The target was a bacterial transposase IS200-like domain-containing protein.

Target sequence: MSAGEKVSWPHAPTHRLLEGGAYFVTASTYEKQHHFRGKGRLSRLHDNLLQCCLNYGWRLQAWAVFSNHYHFVAHCEDRESASKLPWMLGLLHEQTTKQVNHEDGVEERKVWYNYWDTFLSNQRSYFARLNYVHQNPVKHGLVKVASQYPWCSASWFERTSSPAQVKAIYRFQTGRVQVKDDFEPSVDW

Starting nanobody, numbered sequentially along the chain: QVQLVESGGGSVQAGGSLRLSCAASGVTISNYDMGWFRQAPGKQREFVAAISSGDGETYYADSVKGRFTITRDNAKNTMYLQMDSLKPEDTAVYYCNAVRKSRSRGTQHYWGQGTQVTVSS

In silico complex, binder last:
């Protein structure tokens, strides 16, 4: 939906959609450290992310999880759900910090740095971000085909959408996506 | 350096009340989204209540709505959680959380050390 058109109709619920809607989220580990290296840690981070989104009413539409960062696009229904994003991610980060610190025999180590979120107010930006996230494992050189990376939504998206829809999304340009993605995940996941 | 210190925990019988405090230093809490979380033994930490930095809007987990009240005193740089009609299932370590969004640095979370609340039947 384009956010550039000014709507003057009395039945246009502009404010209902401004706080509910799709968000693009990126988070990184402190100093880009690879705390989530290996299939076990990647799977647990991936599963924790999916579960947290379910618990807080965030419908994941694309995700990609790496040894030192993640990206996702998710939709929330309303302002209340949108306002809980910081606490949802705070809980996710605390839980996964406790897990990896325990496994590494470390106390009070900082694991996560920060996250960034962007409200996706127009359709072109939304589709470009979906494609960016689905293809992110290819962008990072981890796989040649996005559906081969287990901790990414690409395989799910290809199974659950029509071939025409998949083709349409995969054609969107990702070079204009302005996001912090200077992270270099481990190539030997 | 951001520091959050919880206090006010203790033991109480079911139906009783407690008031938790989260004193902050190194920050002005009115600039932060502030929240309470809790963790029972053998369980993951869960959301309890929050108050936003902007309009001061409050949010509650369904399990505590109507029984707990979050407030903020900016002059004392302290957040509170009034807990009424306490139940044994409210037994947990309660943690204070602060969040501030920055375009250049992103969003960062800060946690306190926790205070124990024990509710006996």
């Amino acid at each position: 939906m384009s956010a550039g058109e000014k709507v003057s109709w009395p039945h246009a619920p502009t404010h209902r959609l401004l706080e509910g809607g799709a968000y693009f989220v990126t988070a990184s580990t402190y100093e880009k450290q690879h705390h989530f290296r290996g299939k076990g840690r990647l799977s647990r981070l991936h599963d924790n992310l999916l579960q947290c989104c379910l618990n807080y009413g965030w419908r994941l539409q694309a995700w990609a999880v790496f040894s030192n960062h993640y990206h996702f696009v998710a939709h929330c229904e309303d302002r209340e759900s949108a306002s809980k994003l910081p606490w949802m991610l705070g809980l996710l980060h605390e839980q996964t910090t406790k897990q990896v610190n325990h496994e590494d025999g470390v106390e009070e180590r900082k694991v996560w740095y920060n996250y960034w979120d962007t409200f996706l107010s127009n359709q072109r930006s939304y589709f470009a971000r979906l494609n960016y996230v689905h293809q992110n494992p290819v962008k990072h050189g981890l796989v040649k085909v996005a559906s081969q990376y287990p901790w990414c939504s690409a395989s799910w998206f290809e199974r659950t959408s029509s071939p025409a829809q998949v083709k349409a999304i995969y054609r969107f340009q990702t070079g204009r996506v302005q996001v912090k993605d200077d992270f270099e995940p481990s190539v030997d996941w | 350096q951001v520091q959050l210190v919880e206090s006010g925990g203790g033991s109480v019988q079911a139906g009783g009340s407690l008031r938790l405090s989260c004193a902050a230093s190194g920050v002005t809490i009115s600039n932060y989204d502030m929240g309470w979380f809790r963790q029972a033994p053998g369980k993951q930490r869960e959301f309890v209540a929050a108050i936003s930095s902007g309009d001061g809007e409050t949010y509650y987990a369904d399990s505590v709505k109507g029984r707990f009240t979050i407030t903020r005193d900016n002059a004392k740089n302290t957040m509170y959680l009034q807990m009424d009609s306490l139940k044994p299932e409210d037994t947990a370590v309660y943690y204070c959380n602060a969040v501030r969004k920055s375009r250049s640095r992103g969003t960062q979370h800060y946690w306190g050390q926790g205070t124990q609340v024990t509710v006996s039947s």

All structures and binding outcomes here were computed, and none was measured in an assay.

## Design 1

Taken as a whole, the Thr107Trp/His109Leu variant was predicted to bind far less tightly than the starting nanobody. In CDR3, Thr107 had rested against target Tyr115 and shared a backbone hydrogen bond with it. His109 had also touched that tyrosine and hydrogen-bonded to the backbone of target Pro86 and Gly90. Leucine has no side-chain hydrogen-bonding groups and tryptophan is much bulkier than threonine, but without a reliable pose neither explanation could be checked.

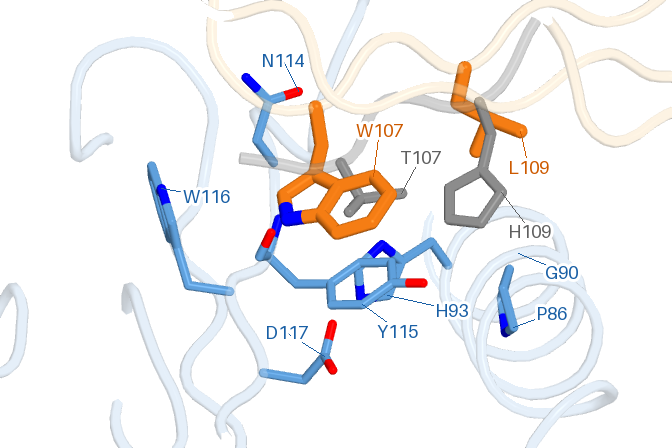
Thr107Trp and His109Leu laid onto the earlier pose near target Pro86, Gly90 and Tyr115, with old side chains gray, new ones orange and target residues blue. Each close-up shows one of several predicted models, with close polar atoms joined by dashes; only those that persist from model to model count as bonds in the text.

## Design 2

With Gly106Ser and Thr107His, the binder was expected to bind less avidly. Gly106 had only grazed the target strand at Asn114, Tyr115 and Trp116, right beside the backbone pairing made by binder Thr107. Glycine allows backbone angles that serine disfavors, so the loop may have been strained, although the variant's placement was too uncertain to tell.

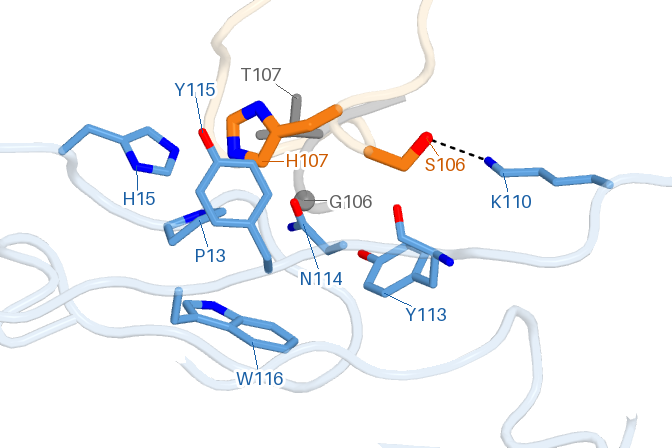
Gly106Ser and Thr107His near target Asn114, Tyr115 and Trp116.

## Design 3

Honestly, the Lys101Tyr/Gly106Ser mutant looked like a big step backward in predicted binding. Lys101 in CDR3 had formed a salt bridge with target Asp117, which a neutral tyrosine cannot reproduce. No dependable pose emerged, and the lost charge could not be separated from the lost glycine.

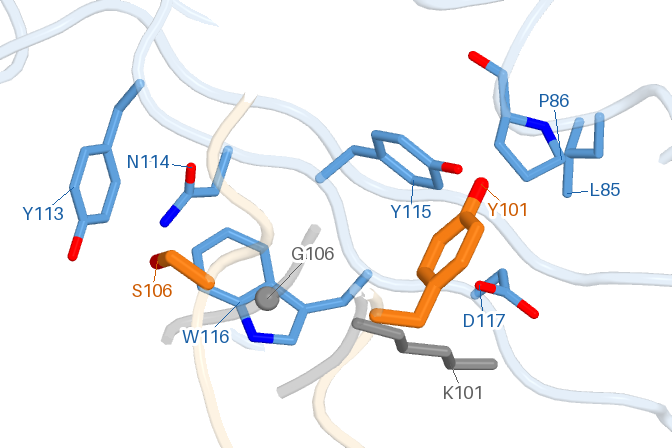
Lys101Tyr and Gly106Ser laid onto the earlier pose near target Tyr115, Trp116 and Asp117.

## Design 4

The Ala50Pro/Thr107Tyr variant was predicted to bind more tightly than the start, and it became the working design. Pro50 in CDR2 sat against target Trp87, as alanine had. Tyr107 kept the backbone pairing and packing with target Tyr115, while also reaching target Pro86 and Asp117 and hydrogen-bonding to the latter. A ring tipped with a hydroxyl plausibly suited this mix of nonpolar and acidic neighbors.

The pose also shifted: binder Asp33, Asn97 and Val99 came against target Trp87, while binder Tyr59 left it.

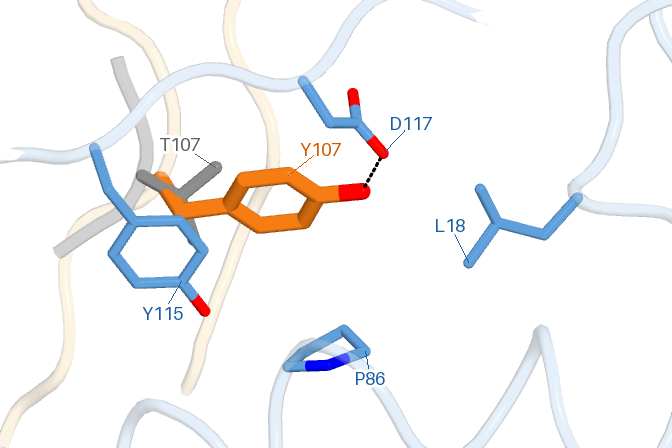
Thr107Tyr among target Leu18, Pro86, Tyr115 and Asp117.

## Design 5

With Met34Phe, Tyr59Ile and Tyr107Leu, computed binding fell far below that of the working design. Met34 in CDR1 had only brushed target Trp87, and Tyr59 in CDR2 had leaned on target Glu80. Leucine at 107 gave up both the ring and the hydroxyl that could bond to target Asp117. That was a plausible cost, but the other replacements could also have contributed, and the complex could not be modelled with confidence.

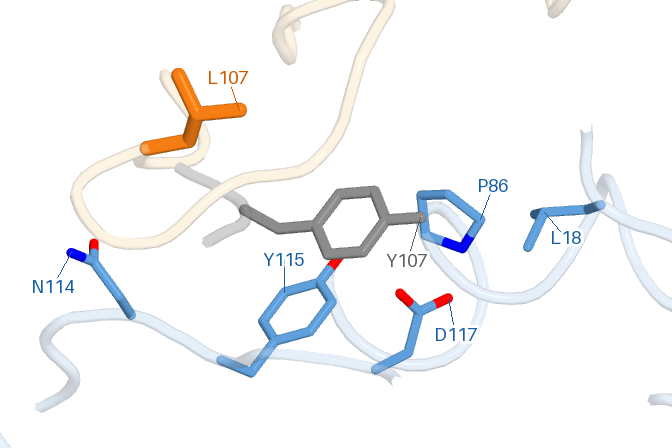
Tyr107Leu laid onto the earlier pose near target Pro86, Tyr115 and Asp117.

## Design 6

The Ser104Lys/Gly106Ala mutant looked like a major setback for predicted affinity and had no trustworthy pose. Both CDR3 positions had made only glancing contact, Ser104 with target Trp116 and Gly106 with target Tyr115 and Trp116. Those contacts did not explain the loss. Every design so far that replaced Gly106 had suffered, hinting that the loop needed its flexibility or small size.

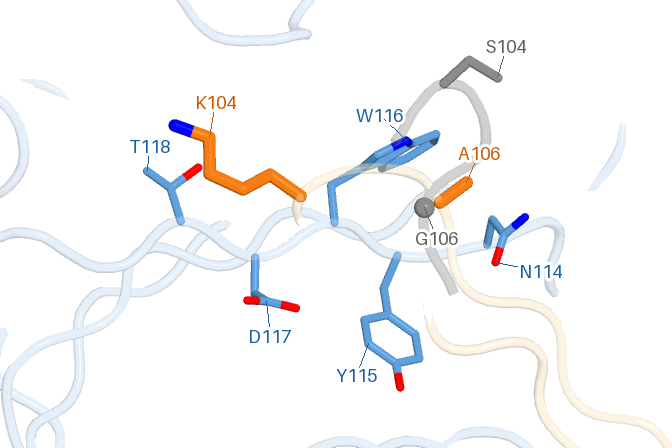
Ser104Lys and Gly106Ala near target Tyr115 and Trp116.

## Design 7

Taken together, Asp55Ser and Tyr107Phe were expected to leave the binder gripping far less tightly than the working design. Asp55 in CDR2 had lain at the fringe of target Arg79, so serine removed a possibly useful negative charge. Phenylalanine kept the ring at 107 but could not hydrogen-bond through its side chain to target Asp117. The hydroxyl may therefore have mattered, though no clear binding mode was found.

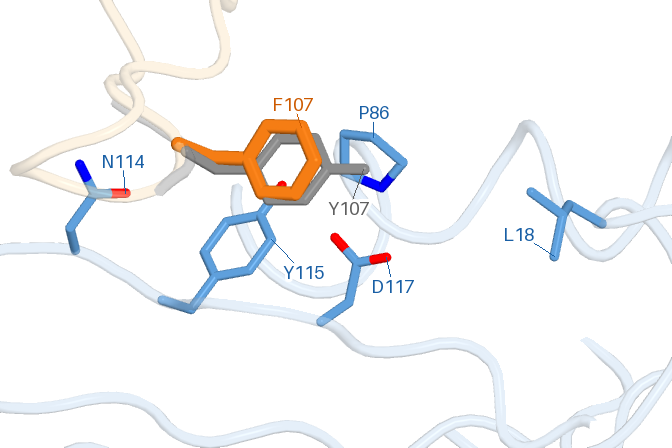
Tyr107Phe near target Pro86, Tyr115 and Asp117.

## Design 8

With Pro50Ala, Tyr59His and Arg105Glu, the binder was predicted to bind much more avidly, and this became the working design. The restored Ala50 still lay against target Trp87, so proline was not required there. His59 gave up tyrosine's contact with target Glu80 and only skimmed target Ser83. Glu105 in CDR3 kept arginine's backbone hydrogen bond to target Asn114, an interaction that needs no particular charge.

Elsewhere, binder Asn97 left target Trp87 and binder Val99 left target Pro86. The contacts did not account for so large a gain, and no single replacement could be credited.

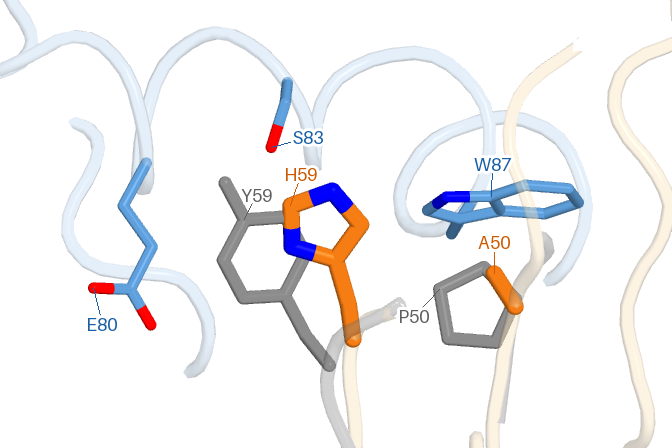
Tyr59His and Pro50Ala near target Glu80, Ser83 and Trp87.

## Design 9

Frankly, the Lys101Gly/Tyr107Phe mutant looked like a large step down in modelled binding. Gly101 lost the salt bridge to target Asp117 and, in a shifted pose, merely grazed target Pro10 and His11. Phe107 still paired with and rested on target Tyr115, but traded target Pro86 and Asp117 for His11 and His15. Binder His109 also lost a hydrogen bond to target Tyr115. Releasing Asp117 from both positions may have let the loop slide.

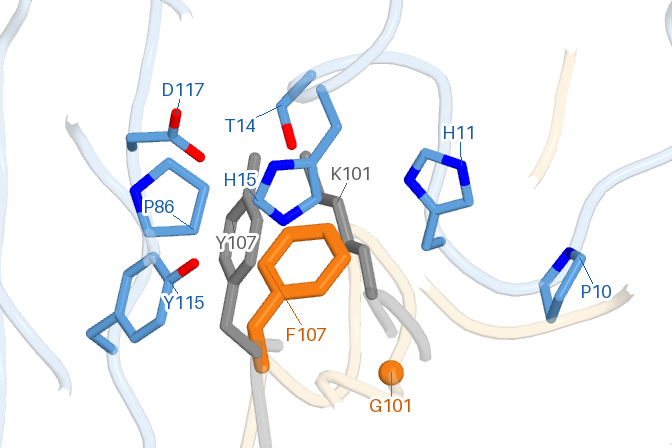
Lys101Gly and Tyr107Phe with target Pro10, His11, His15, Tyr115 and Asp117.

## Design 10

The Glu57Asp/Tyr107Ile variant was computed to bind far more weakly than the working design. Glu57 in CDR2 had made a salt bridge with target Arg79, and aspartate offered the same charge with less reach. Isoleucine lacked tyrosine's length and its hydroxyl for target Asp117. Either could have hurt, but the variant's position on the target remained unresolved.

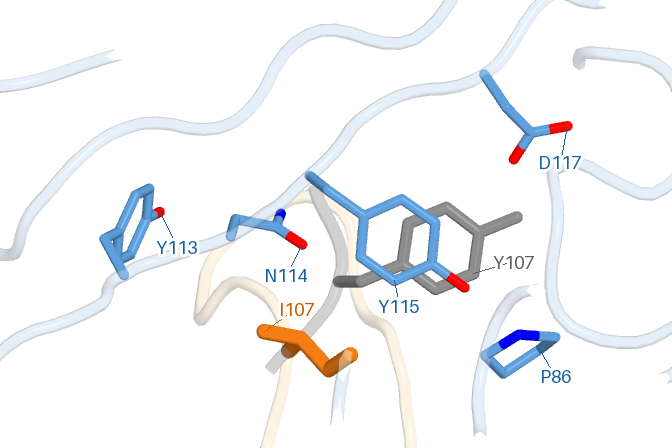
Tyr107Ile near target Pro86, Tyr115 and Asp117.

## Design 11

With Asp33His and Ser53Asp, the binder's expected hold on the target weakened. In the working design, neither Asp33 in CDR1 nor Ser53 in CDR2 had touched the target consistently. His33 now met target Trp87, Asp53 found no lasting partner, and binder Arg45 no longer sat close to the like-charged target Lys98. These changes sounded harmless or helpful, so they left the decline unexplained.

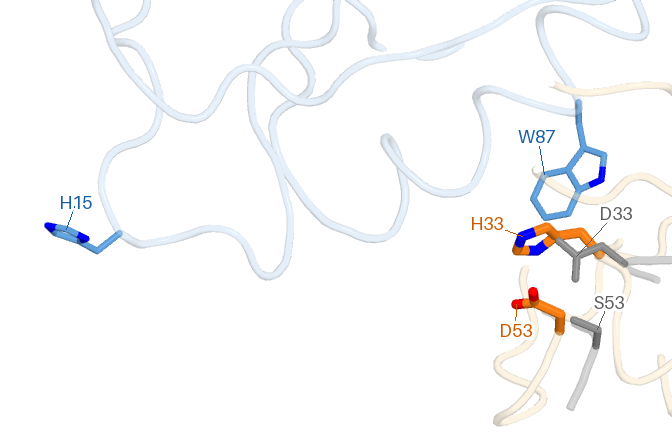
Asp33His and Ser53Asp with target His15 and Trp87.

## Design 12

The Gly56Ser/Gln108Ala mutant looked like a severe loss in predicted binding. Gly56 in CDR2 had had no stable target contact, and Gln108 in CDR3 had only brushed target Lys110 and Asn114. No credible pose was obtained. Serine may have disturbed the CDR2 turn, or alanine may have removed a useful polar group, but the old contacts were too slight to decide.

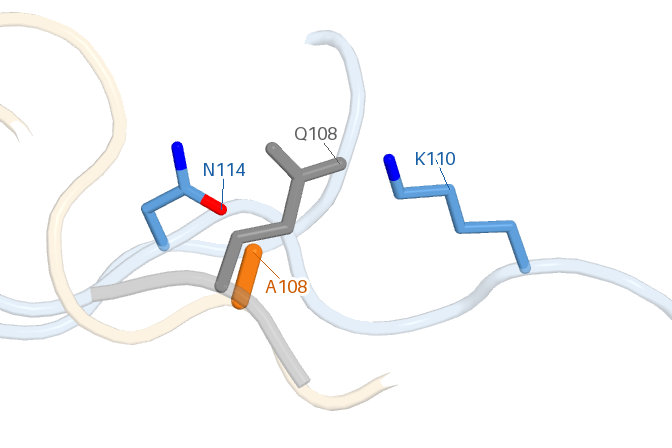
Gln108Ala laid onto the earlier pose near target Lys110 and Asn114.

## Design 13

Taken as a pair, Asp55Glu and Gln108Thr gave tighter predicted binding, and both were carried into the working design. Position 55 had no regular target partner before or after. Thr108 turned glutamine's passing contact into a hydrogen bond with target Asn114, and binder Val99 returned to target Pro86. Threonine favors extended backbones and holds its hydroxyl near the main chain, which may have suited this spot beside the target strand, though it was never tested alone.

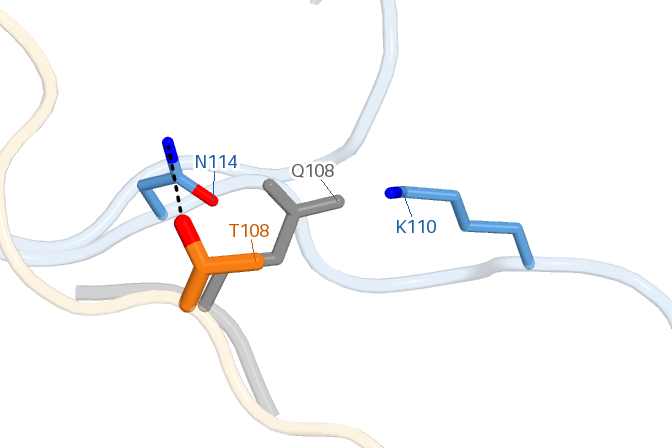
Gln108Thr beside target Lys110 and Asn114.

## Design 14

With Tyr107Ile and His109Gln, the binder was expected to bind far less avidly. Both original rings had lain against target Pro86 and Tyr115, and His109 had also touched target Gly90 and hydrogen-bonded to Tyr115 and the Pro86 backbone. Glutamine can form hydrogen bonds but lacks histidine's rigid ring, and isoleucine again removed the hydroxyl at 107. With no convincing pose, the blame could not be divided.

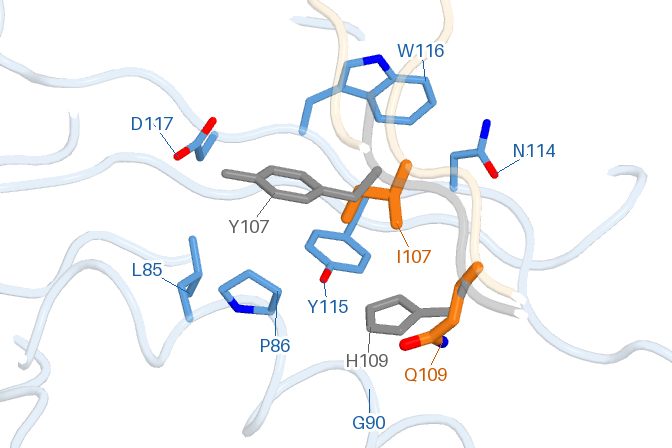
Tyr107Ile and His109Gln laid onto the earlier pose near target Pro86, Gly90, Tyr115 and Asp117.

## Design 15

Honestly, the Tyr107Ser/Thr108Gln mutant looked like a step backward in computed affinity. Ser107 kept the backbone pairing and contact with target Tyr115 but no longer reached target Pro86 or Asp117. Gln108 touched target Asn114 without threonine's hydrogen bond.

Binder His109 exchanged its packing on target Pro86 and its bond to Tyr115 for contact with Leu89 and a bond to the Gly90 backbone. Binder Asp33 met target Trp87 as binder His59 left it. Backbone pairing apparently could not make up for the missing side-chain interactions.

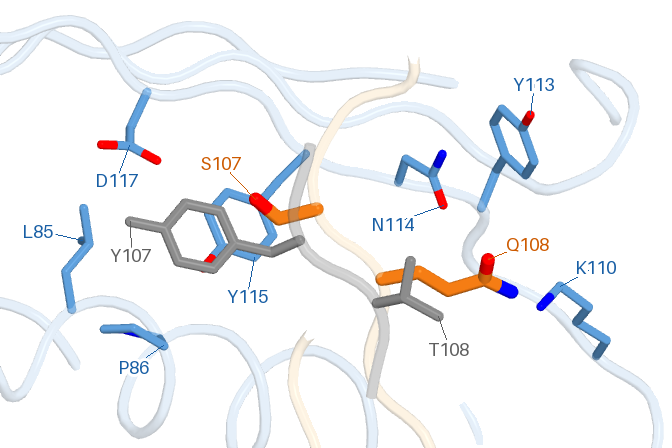
Tyr107Ser and Thr108Gln near target Pro86, Asn114, Tyr115 and Asp117.

## What the predictions favored

Design 13 was the best overall, with a confidently modelled interface and far stronger predicted binding than the start. It carried Asp55Glu, Tyr59His, Arg105Glu, Thr107Tyr and Gln108Thr.

Final sequence: QVQLVESGGGSVQAGGSLRLSCAASGVTISNYDMGWFRQAPGKQREFVAAISSGEGETHYADSVKGRFTITRDNAKNTMYLQMDSLKPEDTAVYYCNAVRKSRSEGYTHYWGQGTQVTVSS

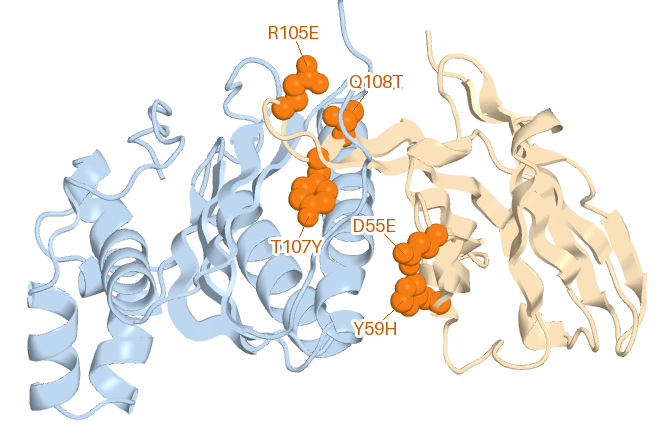
The final complex, with the target pale blue, the binder pale orange and side chains that differ from the start as orange spheres.

The predictions favored a binder that covered the target helix around Trp87 and Leu91 with mostly nonpolar and aromatic groups, here framework Phe37 and Phe47 and CDR2 Ala50 and His59. Polar partners surrounded that patch: binder Arg45 paired with target Glu94, binder Glu57 with target Arg79, and binder Gln39 with target Lys98. Binder Trp111 and Gln44 rested on target Glu94 and Gln95, respectively. The framework contacts were never varied.

Along the target strand from Asn114 to Asp117, the preferred CDR3 had a positive lysine at 101 and a tyrosine at 107, both engaging Asp117. It also had a short hydrogen-bonding threonine at 108 for Asn114, and a histidine at 109 bridging the target's helix and strand.

The changes to avoid were replacing binder Tyr107, Lys101, His109 or Gly106, since every design that did so lost predicted affinity. Replacements always came in combination, so these preferences remained inferences, with the tyrosine at 107 the best supported.